The target is a HEAT repeat domain-containing protein from Streptosporangiaceae.

Target sequence: MEVVKDYPDTRFGVALNKTVPIEVLRELARDKDSRVRSMVAPKNKATADILASLADDEDEGIHQQVAGHTNTPTEVVVPLLEDSWEEVRQMARWNLARRGHSIE

Starting binder sequence: SILKNMVRGLRGQFNNLWLFLNEAGAMDDEMEKKLAEINMELADFKEKIKKDDDDSKELDKLFMELFNAMMKVMEEAMKKMQ

Folding the sequences together gives this model.
């Protein structure tokens, strides 16, 4: 039984829990509701594979969250320099710059 | 629409705030819960705007409420970083 399966509002509560297992976060990152997925992307413990899967999300706000995250692999951030939303592009530039990458 | 662009901008500023607080080490459990609630409301706001032929005054009120909630989190974070 998945903790969040029967109760959408419970899925939000699980995402807030600091002790939630990474495997549960990985499942929530694939949730059909973008609001649930957007709760996973900003978490400090979100792993590189979770963030890479979210980089192709339909939600532009999730793109921004991925673009700025410490754990997002550089090769996943670089394509976000060409995202359709300026806020995503700006965040990607900021993240790469703080990592010491030249993007010009 | 003007409101749609304002909400996109607010969401962008909010995401900047969240990332800043994480990087600065200023996040505690209560602050994260407040940020998560604001995050959920901002994501849901996008869906409400798709029906923007409804009551725009309610959407303006929601925008201001979310903006004020963000400012309160910022204020609390600044106190902890003194």
């Amino acid at each position: 039984m998945e903790v969040v399966k029967d109760y959408p509002d419970t899925r939000f509560g699980v995402a807030l829990n600091k002790t939630v297992p990474i495997e549960v976060l990985r499942e929530l990152a694939r949730d059909k509701d973008s609001r649930v997925r957007s709760m996973v992307a900003p978490k400090n413990k979100a792993t590189a594979d979770i963030l890479a899967s979210l980089a192709d999300d339909e939600d532009e706000g999730i793109h921004q969250q991925v673009a700025g995250h410490t754990n997002t692999p550089t090769e996943v951030v670089v394509p976000l320099l060409e995202d359709s939303w300026e806020e995503v592009r700006q965040m990607a530039r900021w993240n790469l710059a703080r990592r010491g990458h030249s993007i010009e | 629409s003007i409101l749609k662009n304002m909400v996109r901008g607010l969401r962008g500023q909010f995401n900047n705030l969240w990332l800043f607080l994480n990087e600065a080490g200023a996040m505690d459990d209560e602050m994260e819960k407040k940020l998560a609630e604001i995050n959920m409301e901002l994501a849901d706001f996008k869906e409400k705007i798709k029906k923007d032929d409804d009551d725009s005054k309610e959407l303006d009120k929601l925008f201001m409420e979310l903006f004020n909630a963000m400012m309160k989190v910022m204020e609390e974070a600044m106190k902890k970083m003194q």

All structures and outcomes here were computed, not measured, and may not reflect real binding.

The first variant changed the binder's Arg11 to Lys and Leu19 to Phe, both in helix 1. Arg11 had formed a salt bridge with the target's Asp59, while Leu19 lay against its Gly68 and Met91. With the starting design as the baseline, the pair left predicted affinity about level and was not kept. Lys11 lost the bridge, while Phe19 also reached the target's Gln65, His69 and Trp94, so a loss and a gain may have cancelled.

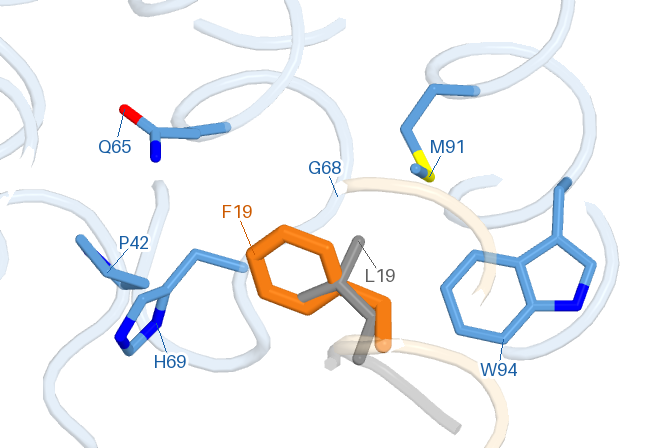
Leu19 to Phe near Gly68, Met91 and Trp94, with the old side chain gray, the new one orange and target residues blue. Dashes in these pictures mark polar contacts in a single prediction; some don't hold up in repeat predictions, and the text doesn't count them.

Next came Asn15 to Gln in helix 1 and Asp44 to Ser in helix 2. Asn15 had hydrogen-bonded to the target's Gln64 and Gln65, and Asp44 had a salt bridge to its Arg35. Against the starting design, the variant was predicted to bind worse. Both new side chains still touched those partners, but the hydrogen bonds and the bridge were gone, and either loss could have been responsible.

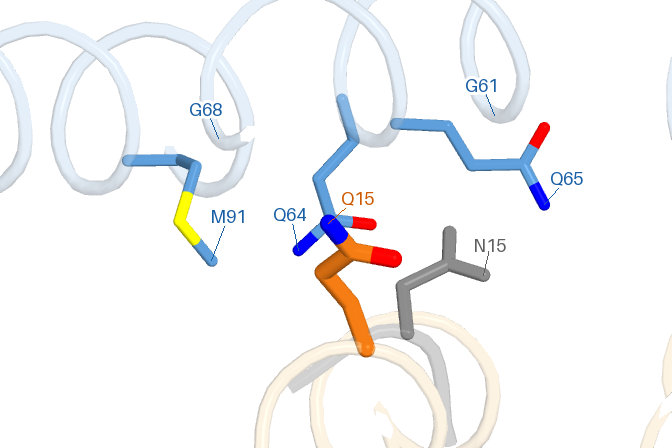
Asn15 to Gln beside the target's Gln64, Gln65 and Met91.

Asp44 to Val then tested the partner of the target's Arg35 alone. With this mutation, predicted affinity fell. Valine only grazed the arginine and, like serine, had no negative charge to offer, which suggests that the salt bridge mattered.

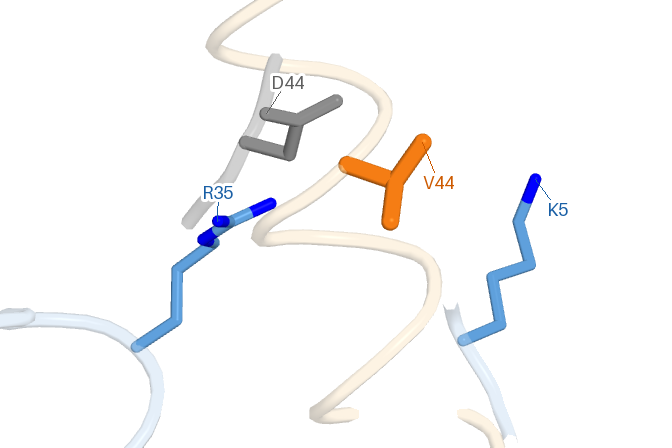
Asp44 to Val near the target's Arg35 and Lys5.

Asn15 to Gln returned alongside Arg8 to Asn. Besides the hydrogen bonds of Asn15, this involved Arg8's salt bridge to the target's Glu60 and its contact with Trp85. Relative to the starting design, the pair lowered predicted affinity sharply. The model could not place the binder with confidence, leaving no new contacts to interpret. Disturbing two polar anchors on one helix may have been too much.

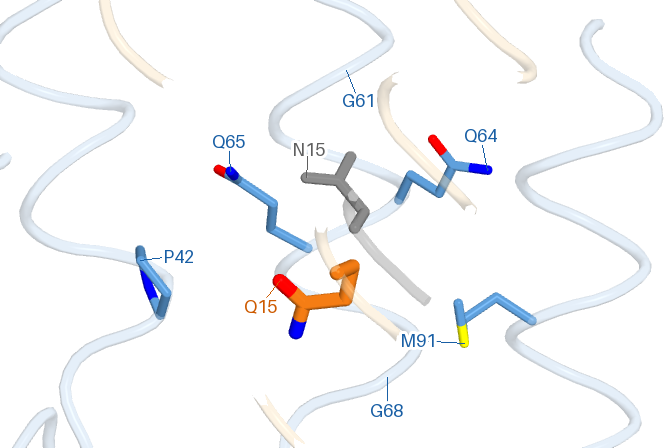
Asn15 to Gln, shown with the target's Gly61, Gln64 and Gln65.

Arg8 to His and Arg11 to Ser replaced the binder arginines that paired with the target's Glu60 and Asp59. In the prediction, this variant came out worse than the starting design. His8 hydrogen-bonded to the target's Trp85, Ser11 made only glancing contact, and both salt bridges disappeared. This acidic patch probably favored long, positively charged partners.

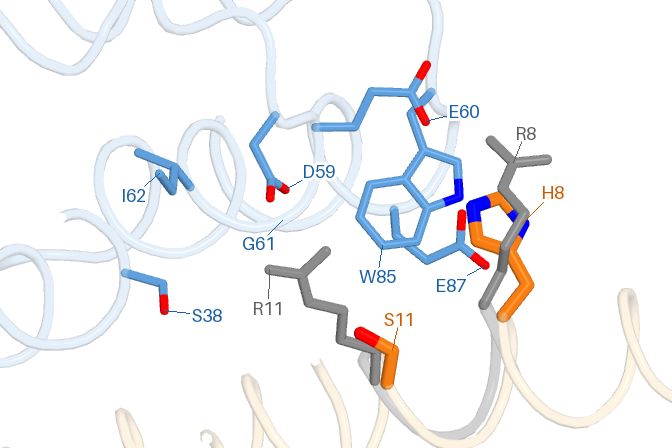
Arg8 to His and Arg11 to Ser near the target's Asp59, Glu60 and Trp85.

Leu19 to Ile reshaped the side chain resting on the target's Gly68 and Met91. With it, predicted affinity rose, and this variant became the best design so far. Ile19 kept those contacts and added the target's Gln65 and Trp94. Isoleucine branches closer to the backbone than leucine, which may have fitted this largely nonpolar surface better. Phenylalanine had also reached further without a net gain, though it came with a second mutation.

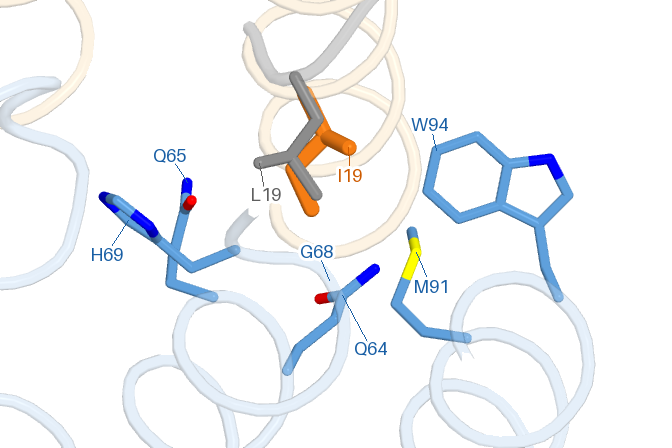
Leu19 to Ile among the target's Gln65, Gly68, Met91 and Trp94.

On that background came Asn15 to Ser and Glu23 to Ser. Asn15 was hydrogen-bonded to the target's Gln64, Gln65 and Gly61 backbone, while Glu23 lay on its Trp94 and paired with Arg98. Taking the best design so far as the baseline, the mutations lowered predicted affinity. Ser15 retained only the Gln65 hydrogen bond, and Ser23 touched Trp94 without the salt bridge. Serine was probably too short at one site, uncharged at the other, or both.

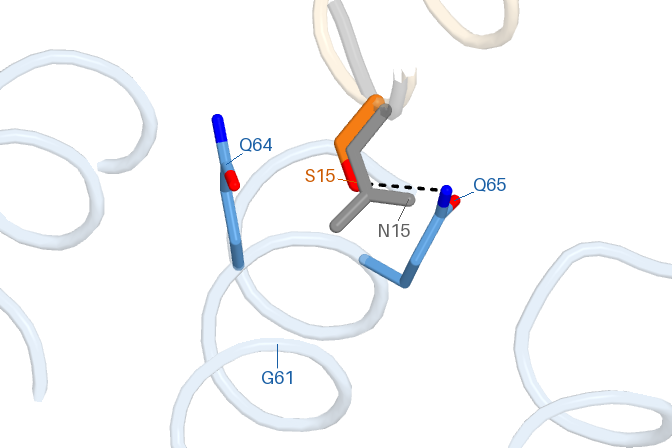
Asn15 to Ser beside the target's Gly61, Gln64 and Gln65.

Another variant combined Asn16 to Leu with Asn39 to Glu. The binder's Asn16 had hydrogen-bonded to the target's Gln64, and its Asn39 to the backbone of Ser38. The predicted result was worse than the best design so far. Leu16 traded its hydrogen bond for contact with the target's Met91, while Glu39 still bonded to Ser38. The lost bond or the added charge may have been costly, but the two were not separated.

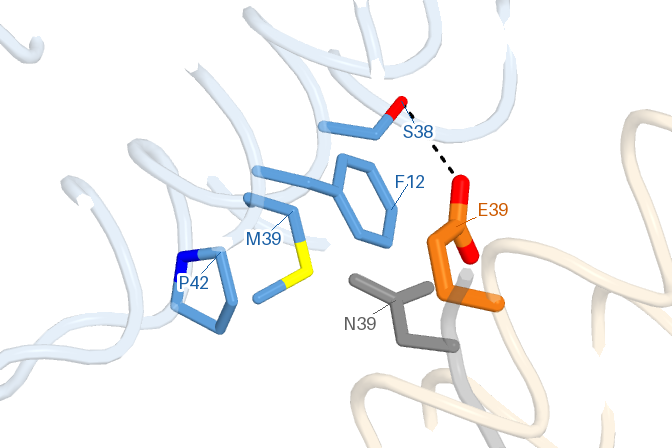
Asn39 to Glu near the target's Ser38 and Met39.

Asn15 to His was paired with Lys46 to Arg, changing the hydrogen-bonding partner of the target's Gly61, Gln64 and Gln65 and a helix 2 lysine bridged to its Asp59. With these mutations, predicted affinity dropped. His15 lost the bond to Gln64. Arg46 bridged to both Asp59 and Glu60, but the binder's Arg8 switched from Glu60 to the target's Glu87. The two arginines may have competed for the same acid.

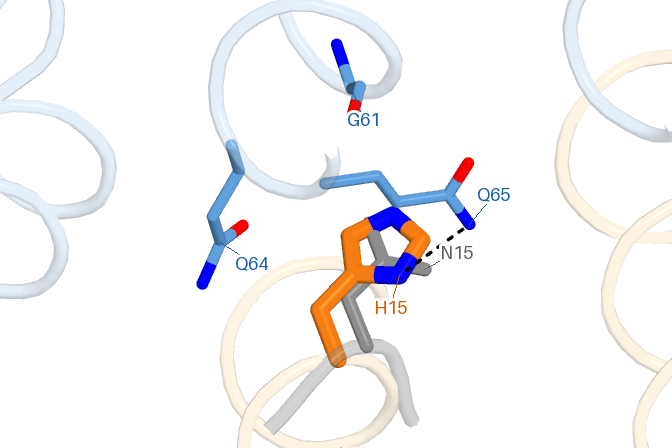
Asn15 to His beside the target's Gly61, Gln64 and Gln65.

Ala36 to Met and Lys46 to Gln followed, at binder residues that touched the target's Leu16 and Asp59, respectively. Compared with the best design so far, they held predicted affinity near baseline and were not retained. Met36 settled against the target's Met39 and Pro42, and Gln46 gave up the salt bridge. That bridge seemed dispensable, although new contacts may have compensated.

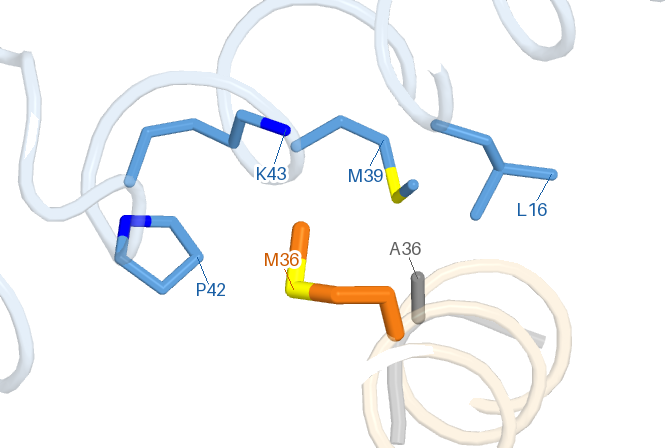
Ala36 to Met among the target's Leu16, Met39 and Pro42.

The next variant carried Phe14 to Leu and Met40 to Ile. The binder's Phe14 had no persistent contact with the target, and its Met40 lay against the target's Phe12. The model rated the pair better, making this the best design so far. Leu14 stayed off the target, while Ile40 touched Arg35 as well as Phe12. Elsewhere, some contacts formed and others lapsed, including the binder's Lys46 bridge. A snugger fit at position 40 is plausible, but an indirect effect of Leu14 is also possible.

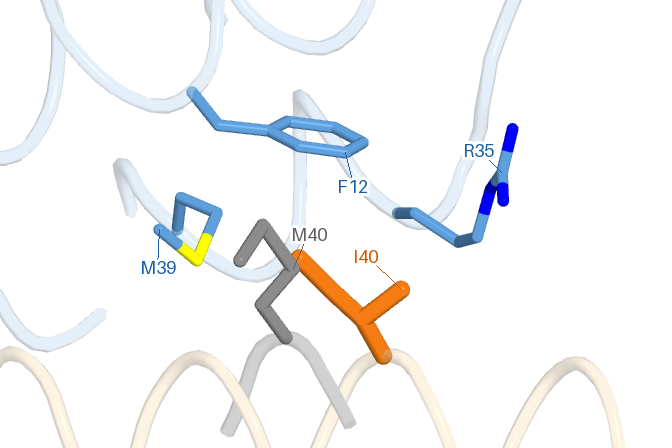
Met40 to Ile near the target's Phe12, Arg35 and Met39.

Ile19 to Glu came with Ala36 to Leu. Ile19 had covered the target's Gln65, Gly68, Met91 and Trp94, and Ala36 had touched its Leu16 and Met39. With this pair, the binder's predicted affinity fell. Glu19 lost Gln65 and Gly68, Leu36 lost Met39, and the binder's Asn15 let go of Gln65. A charge on a nonpolar patch was a likely liability, though Leu36 may have contributed.

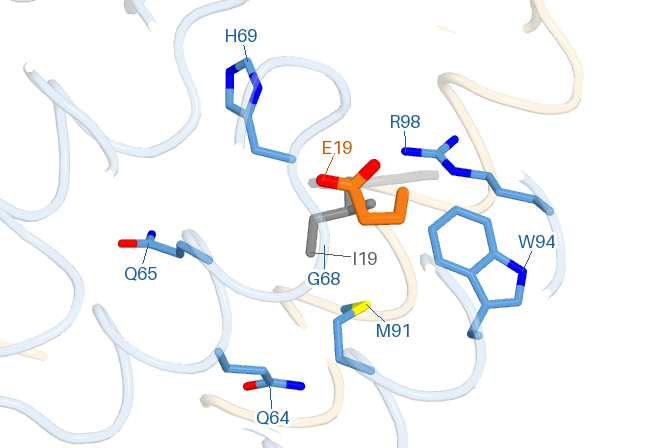
Ile19 to Glu among the target's Gln65, Gly68, Met91 and Trp94.

Asn22 to Asp and Glu32 to Arg altered two binder residues facing one target loop. Asn22 had hydrogen-bonded to the backbone of Pro42, and Glu32 had formed a salt bridge with Lys43. Against the best design so far, the mutations greatly lowered predicted affinity. No reliable binding arrangement emerged. Aspartate cannot donate a hydrogen bond to a backbone carbonyl, and arginine would repel Lys43, so either could have upset the interface.

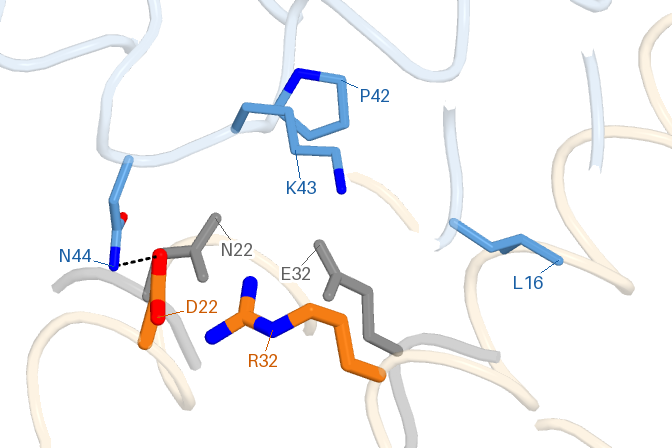
Asn22 to Asp and Glu32 to Arg near the target's Pro42, Lys43 and Asn44.

Then came Glu23 to Asp and Glu41 to Arg. The binder's Glu23 had a hydrogen bond to the target's Thr70 and a salt bridge to its Arg98, whereas Glu41 had no regular partner on the target. This variant was predicted to bind better and took over as the best design so far. Asp23 kept the bridge and exchanged Thr70 for contact with Trp94, and the binder's Phe20 now rested on Met91 and Trp94. The shorter acid may have let helix 1 sit closer. Arg41 made no lasting contact, but its charge reversal could also have helped.

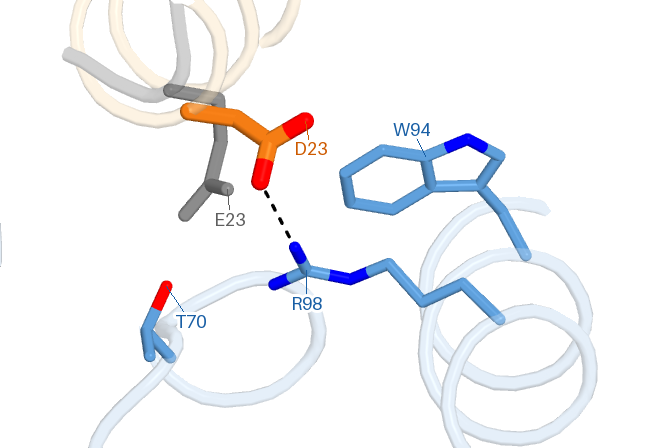
Glu23 to Asp near the target's Thr70, Trp94 and Arg98.

Arg8 to Ile was tried with Gly12 to Gln. Arg8 had engaged the target's Glu60 and Trp85, and the backbone of Gly12 had hydrogen-bonded to its Gln64. With both mutations, predicted affinity declined. Gln12 preserved the backbone bond and reached the target's Glu87, while Ile8 kept only Trp85. The missing salt bridge was a likely cause, though a side chain at position 12 may also have crowded the interface.

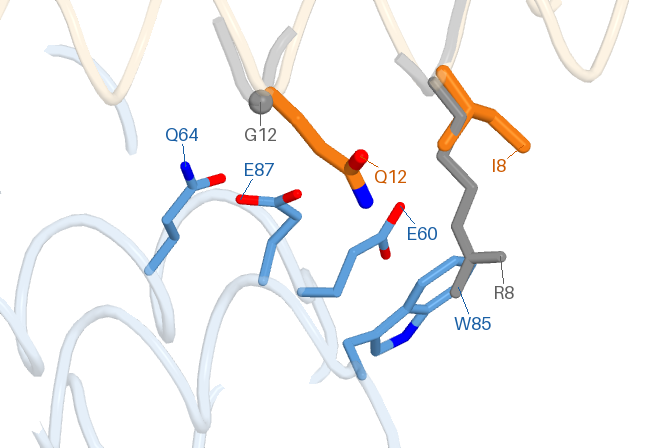
Gly12 to Gln and Arg8 to Ile near the target's Glu60, Gln64, Trp85 and Glu87.

Arg8 to Ala and Arg11 to Trp revisited the binder's salt bridges to the target's Glu60 and Asp59. Relative to the best design so far, they reduced predicted affinity steeply. Ala8 scarcely reached the target's Trp85, and Trp11 leaned on Asp59 with no charge to match it. The binder's Lys46 picked up Glu60, apparently without making up for the lost arginines.

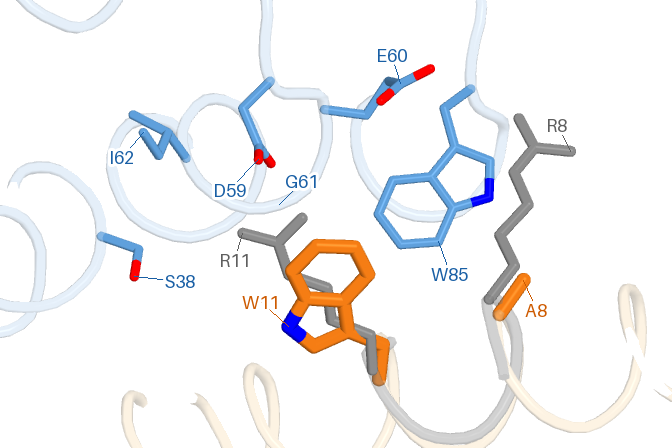
Arg11 to Trp and Arg8 to Ala near the target's Asp59, Glu60 and Trp85.

Arg8 to Met changed only the residue that bridged to the target's Glu60 and lay on its Trp85. The prediction was worse than for the best design so far. Methionine still touched both residues, and the binder's Lys46 again paired with Glu60. Since the packing survived, this was the clearest sign that position 8 needed the charge as well as the length.

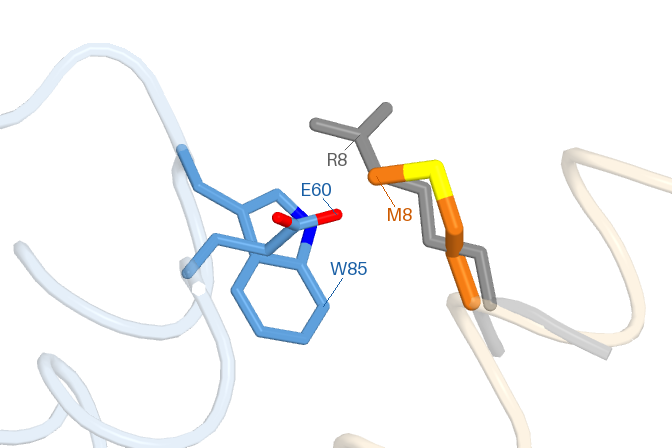
Arg8 to Met beside the target's Glu60 and Trp85.

Phe45 to Leu altered a helix 2 residue with no sustained target contact. With it, predicted affinity stayed about where it was, and the mutation was not kept. Leucine also stayed clear of the target, which probably explains the lack of effect.

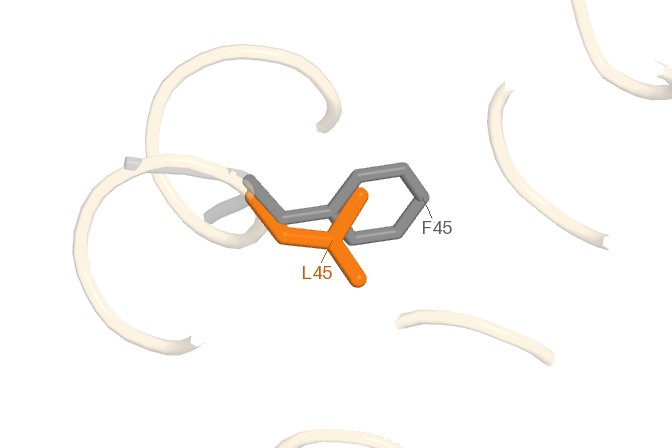
Phe45 to Leu, with no target residue close enough to be drawn.

Met78 to Lys changed a helix 3 residue that likewise sat off the interface. It left predicted affinity near that of the best design so far and was not adopted. Lys78 found no partner on the target, so its charge presumably mattered little.

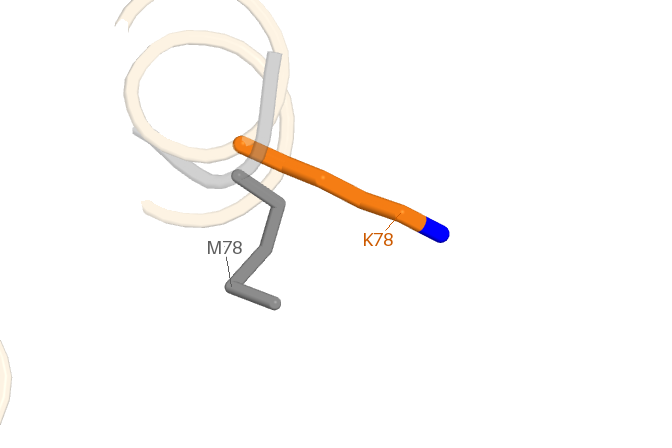
Met78 to Lys, with no target residue near enough to be shown.

The best design overall carried Phe14 to Leu, Leu19 to Ile, Glu23 to Asp, Met40 to Ile and Glu41 to Arg. It was predicted to bind far better than the starting design, with a confidently modelled interface.

Final binder sequence: SILKNMVRGLRGQLNNLWIFLNDAGAMDDEMEKKLAEINIRLADFKEKIKKDDDDSKELDKLFMELFNAMMKVMEEAMKKMQ

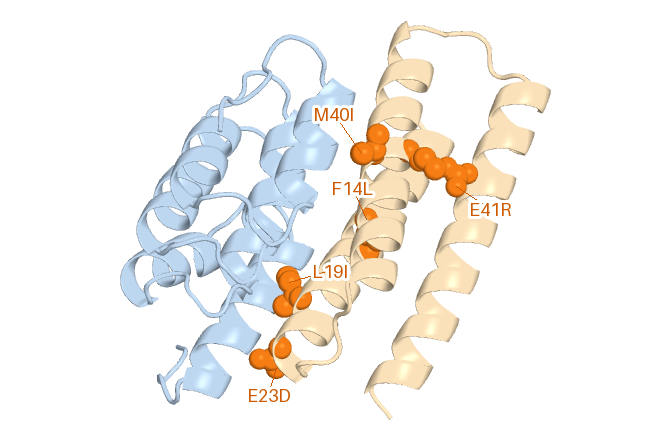
The whole final complex, with the target pale blue, the binder pale orange and side chains that differ from the start as orange spheres.

For this target, the predictions favored a binder that matched its charges through helices 1 and 2. The clearest cases, each tested alone, were the binder's Arg8 against the target's Glu60 and Trp85, and its Asp44 against Arg35. Paired mutations also pointed to a positive side chain at binder position 11 for Asp59, and to acids at 23 for Arg98 and at 32 for Lys43. The binder's Asp29 paired with the target's Lys18 but was never varied.

Between those charges, the predictions favored compact side chains. Asparagine at binder position 15 bonded to the target's Gly61, Gln64 and Gln65, and every variant replacing it fared worse, though always with a second mutation. The same caveat applies to keeping asparagine at 16, 22 and 39. Isoleucine at 19, on the target's Gly68, Met91 and Trp94, was the only improvement traced to a single mutation, while Ile40 on the target's Phe12 and the shorter Asp23 each arrived in a successful pair.

The changes to avoid, according to the predictions, were neutralizing or reversing the main salt bridges, disrupting the asparagines' hydrogen bonds and putting a charge at position 19. The model favored refining the fit of nonpolar side chains while keeping those polar anchors in place.